The target is a CorA family divalent cation transporter from Hyphomicrobiales, or possibly one domain of it.

Target sequence: MNDASHLTLLAADDQHHAPGLVRAYHAAPGKAPEPLAPRDIEAALALPDGWVWLHVDLVDRRAHSWVSHACALPASAHAILEGHEDSLVLAHENGVVHGISADLHGEIAHQSTTIGRLHFAVSERLLVTGRRHPLAAVEEVHTALAAGLRPATAFELFETLVRLFARPPACGSPRQRSGWMQSRIIS

The starting design is an 87-residue minibinder: MAVVKKGGKEVVYLKNKDDFLEYITEAAREYGLDAEEVREIVEAAMERNGVSEEVLMIRLLMALATKDPEKRKRKMKRLIEYAKSSS

Structure prediction before any mutation:
Amino acid sequence: MNDASHLTLLAADDQHHAPGLVRAYHAAPGKAPEPLAPRDIEAALALPDGWVWLHVDLVDRRAHSWVSHACALPASAHAILEGHEDSLVLAHENGVVHGISADLHGEIAHQSTTIGRLHFAVSERLLVTGRRHPLAAVEEVHTALAAGLRPATAFELFETLVRLFARPPACGSPRQRSGWMQSRIIS
Amino acid sequence: MAVVKKGGKEVVYLKNKDDFLEYITEAAREYGLDAEEVREIVEAAMERNGVSEEVLMIRLLMALATKDPEKRKRKMKRLIEYAKSSS
């Protein structure tokens, strides 16, 4: 062990209680989604309406631990979010749809066009997603939320993300991708 | 159909077309829809280039996971209409 590791442990505070969290959003009913700070996640999850989106980095093994603490998900959904399995699968238990989806359009930062994998669990008010490498479709949803996309539920949010998975590759520029928000064909 | 019940809970695995078709057929009966017509519409949609099989399966699961029965029925009807209108 080194001094940096020791000092990190001694200085542990609220900013370490959500390790592996990449981004989080909360939307109250009828309101624009807003970034959700790690220390506010528990309170947001306890609200009776609205939705929460938690996006985690599966490479950080601590991410699963805090997700299982913070989120009431079925055991099968936690198993998917642990990240050990990468087989494509869809499942449903107790109102939570979960699985591993492929066919994301490329991985960011690795200059790769290989299909990425998204691990997920979704209910009407909670979306938890995990990945090993940044995914273009996830970043497009983050951008769309900032630009005024207002899904009413976590299901609607995930439907937007899944529709981005399904877009034909090689069709477009970034401008063509922006059309997905409002196209009758997409919805 | 990969429907597994453990301890009284139902876990549904939709890894292939037949599982999806069986599940949608049963859901259609529950909501008073013509199950065979629904099956034919969805099966044809899954074979078209304009419709992702995985997307339909995910949307089906999310519709059926919806707690409010009237909202669930409405979502099922929309999904079937989407499947019918796709080409």

The target's site combines a strand edge, Val89 to Glu93, with a helix bearing hydrophobic Phe155, Phe158 and Val162 beside charged Glu159 and Arg163. The binder's second strand pairs with that edge, and its third helix covers the hydrophobic surface. All structures here, and all gains, losses and neutral effects, are computed rather than measured. Each variant mutates the best binder so far, called the template.

## Variant 1

Glu10 goes to Tyr, Met62 to Ser and Thr66 to Gln. Met62 lies against target Val122, Phe155, Phe158 and Glu159, while the others only graze the target. Predicted binding is reduced. Ser62 keeps only Phe155, and the binder shifts, losing its strand pairing. Serine is probably too small and polar for this patch.

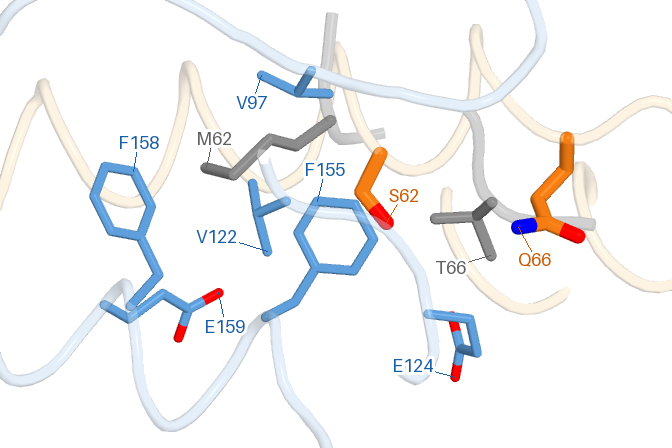
Met62 to Ser and Thr66 to Gln (old side chains gray, new orange), with target Val122, Glu124, Phe155 and Phe158 in blue. The close-ups each come from a single predicted structure, whose polar contacts are dashed; only those that persist from model to model count as bonds in the text.

## Variant 2

Leu14, whose backbone bonds to target Leu90, becomes Met, and Ile58, resting on target Leu90, Phe158 and Val162, becomes Arg. The variant is far inferior by the score. The binder moves and that hydrogen bond disappears. Arg58 keeps the same neighbours, suggesting a costly burial of charge.

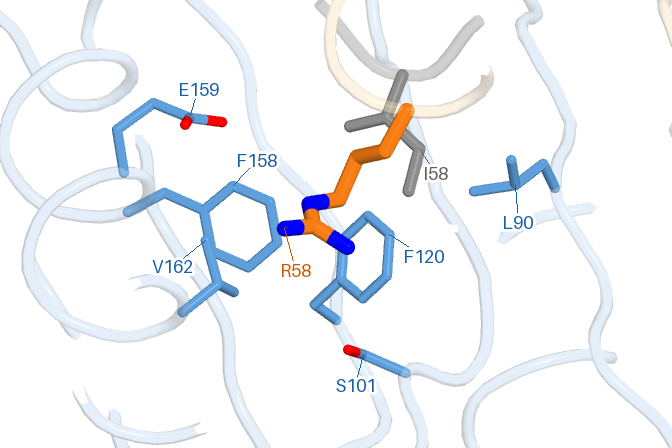
Ile58 to Arg, among target Leu90, Phe158 and Val162.

## Variant 3

Met57 changes to Phe, Ala65 to Arg and Tyr82 to Ile. Met57 contacts target Leu90, Ala65 meets target Gly95 and Phe155, and Tyr82 has no steady partner. The set is predicted to be severely damaging. No reliable binding pose emerges, perhaps because arginine cannot fit alanine's space.

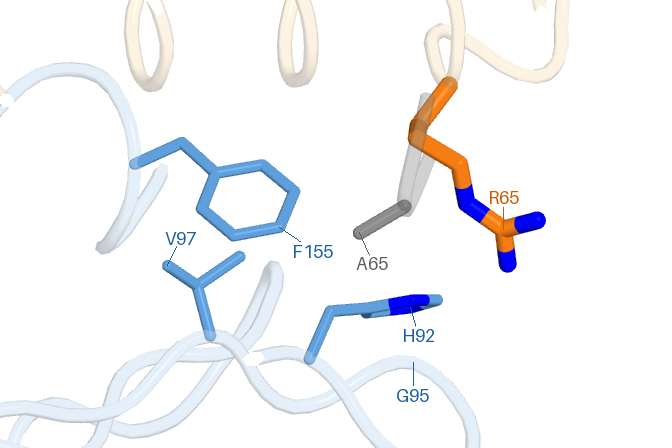
Ala65 to Arg, overlaid on the template's pose, beside target Gly95 and Phe155.

## Variant 4

Val12, backbone-bonded to target His92, becomes Trp. Arg59, salt-bridged to target Glu159 but close to target Arg163, becomes Glu. Predicted binding is essentially unchanged. Glu59 bridges to Arg163 and lies near Glu159, apparently trading one attraction and repulsion for another. The binder shifts, and new helix contacts may offset its lost strand pairing. The template stays.

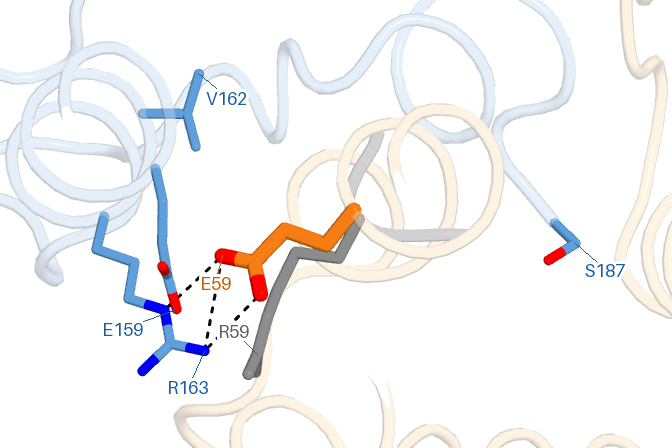
Arg59 to Glu, with target Glu159 and Arg163.

## Variant 5

Asn49 in the second helix goes to Leu, and Ser85 in the fourth to Asn. Neither steadily touches the target. Predicted binding is improved, and this becomes the template. Both remain out of contact, but the pose adjusts: binder Tyr23 hydrogen-bonds to target His92, and binder Val55 reaches target Arg163. The effect seems indirect.

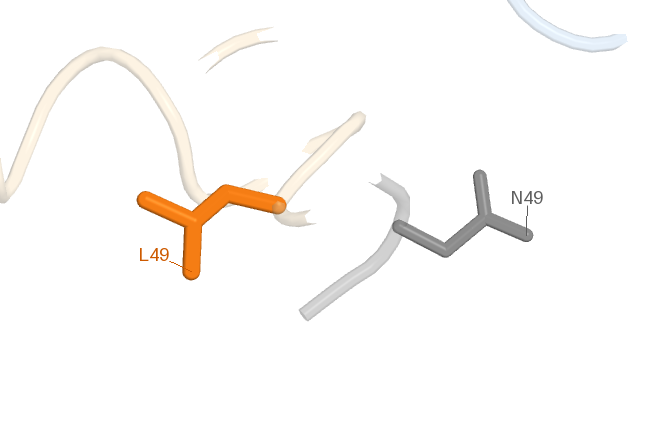
Asn49 to Leu, with the old binder overlaid on the new pose and no target residue near enough to draw.

## Variant 6

Ser52, which brushes target Ala166, becomes Asp, and Lys84, off the interface, becomes Leu. The result is inferior by the score. Asp52 only grazes target Ala166 and Arg177, and binder Lys67 loses a backbone hydrogen bond to target Glu124. The contacts do not reveal which mutation is responsible.

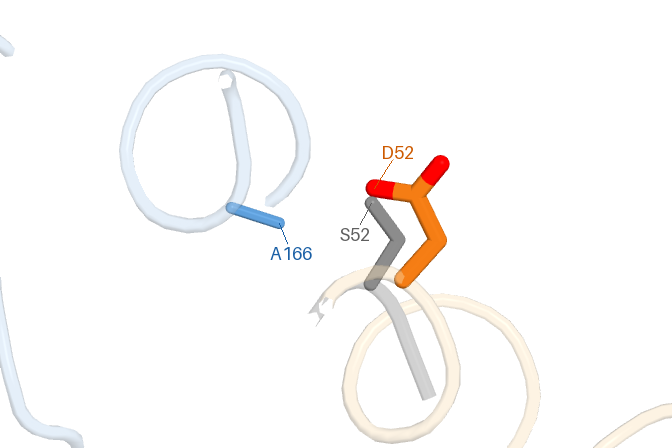
Ser52 to Asp, near target Ala166.

## Variant 7

Leu14 goes to Glu and Val55 to Ile. Leu14 both bonds to and leans on target Leu90, while Val55 touches target Val162 and Arg163. Predicted binding is greatly reduced. Ile55 keeps Val162, but Glu14 disengages, and binder Val3 pairs with Leu90 instead. A charge beside that leucine plausibly upsets the original pairing.

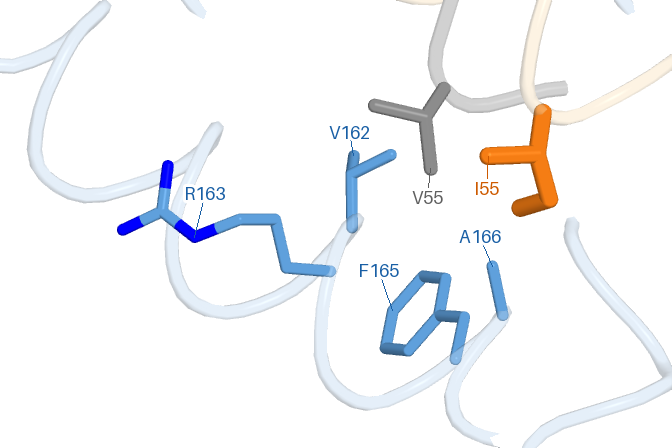
Val55 to Ile, with target Val162, Arg163 and Ala166.

## Variant 8

Tyr13, lying on target Ala91, becomes Val, and Val51, skimming target Ala166 and Arg175, becomes Ile. The pair is predicted to be tolerated, without replacing the template. Val13 makes only light contacts, while Ile51 gains target Pro168, so a small loss and gain may cancel.

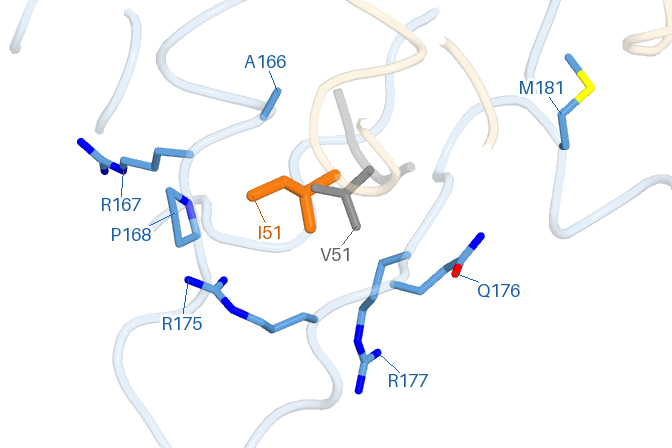
Val51 to Ile, with target Ala166, Pro168 and Arg175.

## Variant 9

Glu10 and Val12 both become Ile, and Tyr23 becomes Trp. Glu10 grazes target His92 and Glu93, and the other two hydrogen-bond to His92. By the score, this is far inferior. The binder shifts, losing both bonds and the pairing with target Leu90. Tryptophan's bulk and missing hydroxyl may contribute.

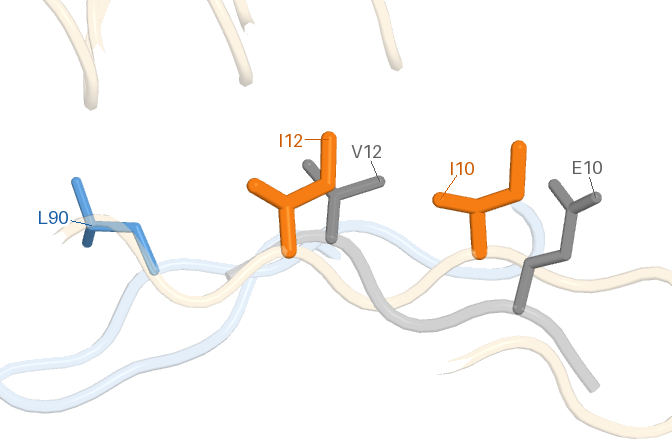
Val12 to Ile and Glu10 to Ile, with target Leu90 and the old binder overlaid on the new pose.

## Variant 10

Leu14, the partner of target Leu90, changes to Gln, and Glu53, which lacks a steady contact, to Asp. Predicted binding is reduced. The pose moves and neither new residue engages the target, suggesting that leucine's nonpolar contact helps seat the strand.

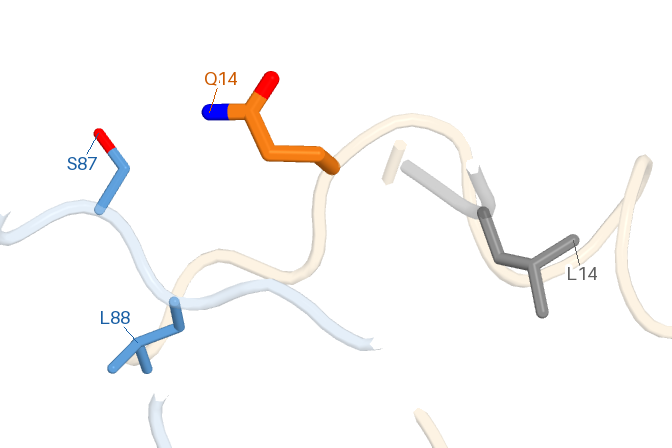
Leu14 to Gln, with target Ser87 and Leu88 and the old binder overlaid on the new pose.

## Variant 11

Tyr13, on target Ala91, and Ala65, on target Gly95 and Phe155, both become Leu. The combination is predicted to be strongly damaging. Leu13 makes only glancing contacts, and Leu65 meets target His92 and Val97 instead of alanine's partners. Since variant 8 tolerates losing Tyr13, bulk at 65 is the likelier cause.

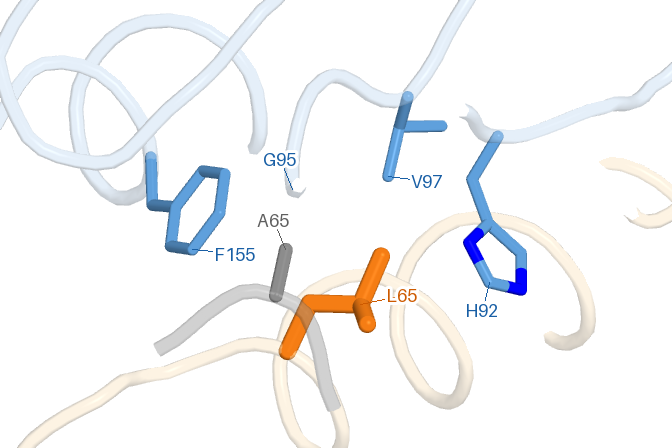
Ala65 to Leu, among target His92, Gly95, Val97 and Phe155.

## Variant 12

Ser52, near target Ala166, goes to Asp, and Met62, on the patch around target Phe155, to Leu. This variant is superior by the score and becomes the template. Asp52 forms a salt bridge with target Arg167, and Leu62 contacts target Val97, Phe155 and Glu159. Binder Glu54 switches its hydrogen bond from target Ser101 to the backbone of target Trp180. Leucine may fit the patch better, as Asp52 also appears in the inferior variant 6, but neither mutation is tested alone.

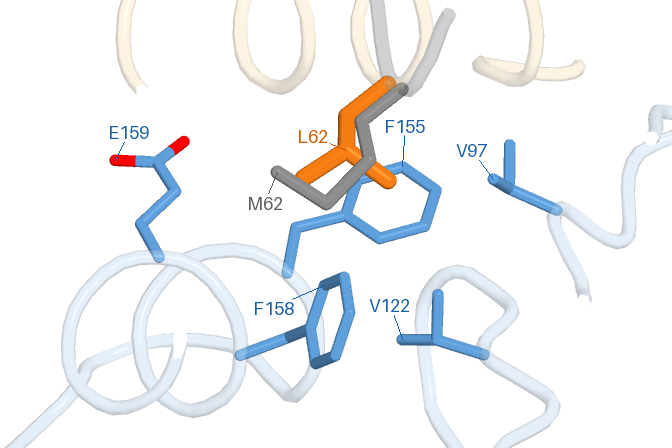
Met62 to Leu, with target Val97, Phe155 and Glu159.

## Variant 13

Glu30 and Arg59 become Lys, and Leu64 becomes Ile. Glu30 has no steady contact, Arg59 now simply rests on target Glu159, and Leu64 brushes target His92. Predicted binding is improved, and all three are carried forward. Lys59 forms a salt bridge with Glu159, though still near target Arg163, and binder Ala65 gains target His92 and Phe155. Either change could help, while contacts at 30 and 64 stay the same.

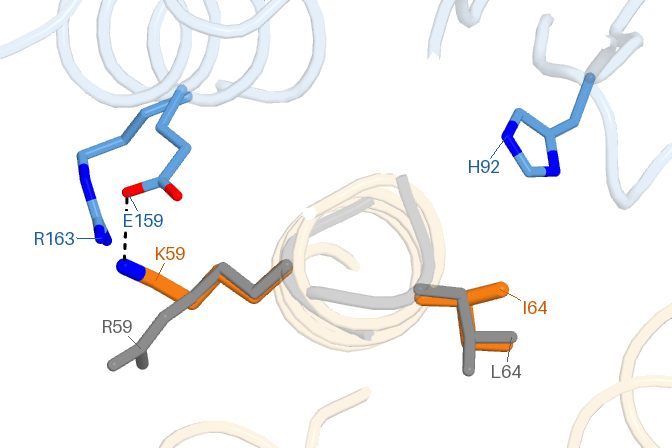
Arg59 to Lys and Leu64 to Ile, with target His92, Glu159 and Arg163.

## Variant 14

Leu62 goes to Val and Ala65 to Met. Both touch target Phe155, and Ala65 also meets target His92 and Gly95. Predicted binding is sharply reduced, with no dependable pose. Valine may underfill its space while methionine overfills the next.

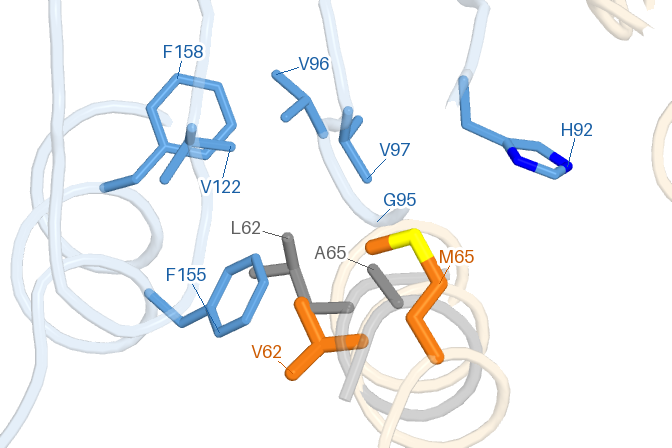
Ala65 to Met and Leu62 to Val, with target Gly95, Val97 and Phe155.

## Variant 15

Glu54 becomes Met, Val55 becomes Tyr and Ala65 becomes His. Glu54 bonds to the backbone of target Trp180 and Met181, Val55 touches target Val162 and Arg163, and Ala65 sits against target Gly95. The outcome is far inferior by the score. In a shifted pose, the new residues contact target Phe120, Glu159 and His92, respectively. Methionine cannot reproduce the carboxylate's hydrogen bonds, and the two rings probably displace the helix.

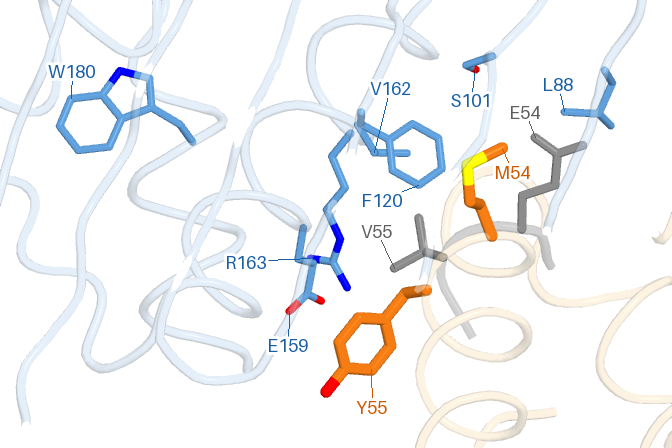
Glu54 to Met and Val55 to Tyr, with target Phe120, Glu159, Val162 and Trp180.

## Variant 16

Val11 goes to Ser, Val51 to Ile and Leu61 to Lys. Val11 contacts target Ser76 and Glu93, Val51 grazes target Ala166, and Leu61 covers target Leu90 and Val97. Together these are predicted to be very damaging, and the binder cannot be placed with confidence. Ile51 is tolerated in variant 8, so a buried charge at 61 or lost packing at 11 is more suspect.

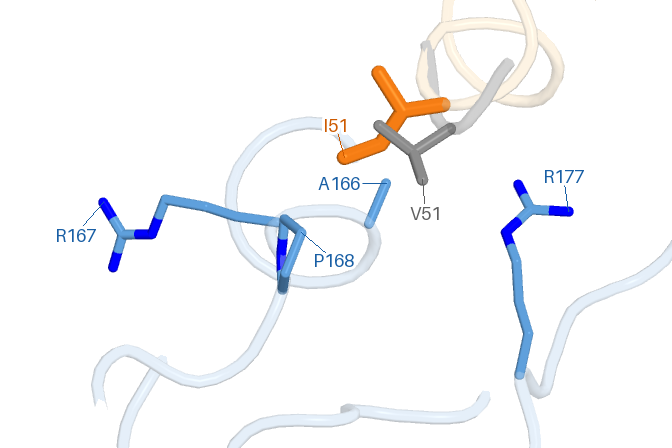
Val51 to Ile, overlaid on the template's pose, near target Ala166 and Pro168.

## Variant 17

Glu54, bonded to the target's Trp180 loop, and Leu62 and Ala65, both on target Phe155, all become Pro. Predicted binding is greatly reduced, and the pose is uncertain. Proline lacks the amide hydrogen that helices rely on, so the third helix probably distorts.

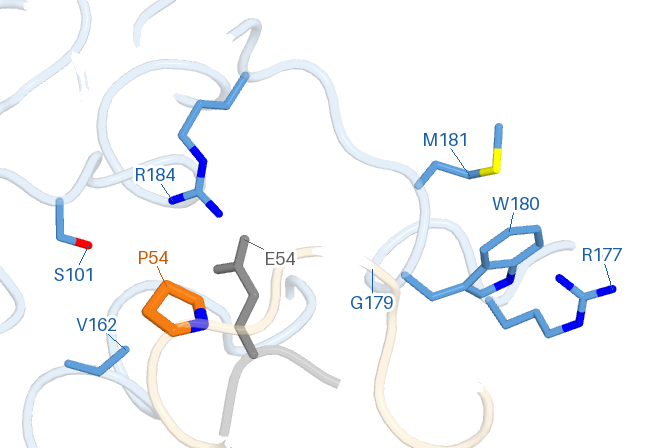
Glu54 to Pro, with target Gly179, Trp180 and Met181.

## Variant 18

Tyr13, against target Ala91, becomes Gln, and Leu62, against target Val97, Phe155 and Glu159, becomes Lys. The variant is far inferior by the score. Gln13 meets target Val89, and Lys62 keeps Phe155 and bridges to target Glu124. However, the binder shifts, losing its backbone bond to target His92 and some helix packing on target Leu90. The salt bridge apparently cannot replace a hydrophobic fit.

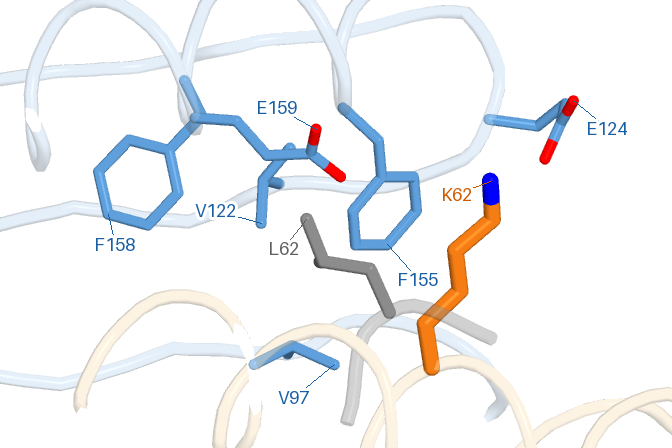
Leu62 to Lys, with target Val97, Glu124 and Phe155.

## The resulting design

Variant 13 is the best overall, far superior to the start by the score. It carries Glu30 to Lys, Asn49 to Leu, Ser52 to Asp, Arg59 to Lys, Met62 to Leu, Leu64 to Ile and Ser85 to Asn, and its interface is confidently predicted.

Final sequence: MAVVKKGGKEVVYLKNKDDFLEYITEAARKYGLDAEEVREIVEAAMERLGVDEEVLMIKLLLAIATKDPEKRKRKMKRLIEYAKNSS

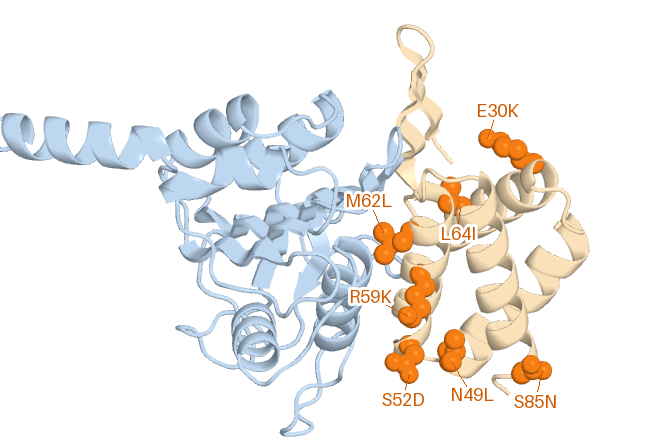
The final complex, with the target pale blue, the binder pale orange and side chains that differ from the start as orange spheres.

## What the target wants

The predictions favor a paired strand beside a closely fitted hydrophobic helix, although the grouped mutations make each positional preference an inference. On the strand, binder Val12 and Leu14 pair with the backbone of target His92 and Leu90, supported by binder Tyr23. Leucine is preferred at 14 over Met, Glu or Gln.

On the helix, binder Met57, Ile58, Leu61 and Leu62 supply nonpolar side chains for target Leu90, Val97, Phe155, Phe158 and Val162, flanked by compact Val55 and small Ala65. At the polar rim, binder Glu54 accepts backbone hydrogen bonds from target Trp180 and Met181. Binder Lys59 pairs with target Glu159, though either charge appears acceptable there.

The predictions disfavor positive charge at binder positions 58, 61 and 62, a short side chain at 62, anything larger than alanine at 65, and proline in this helix.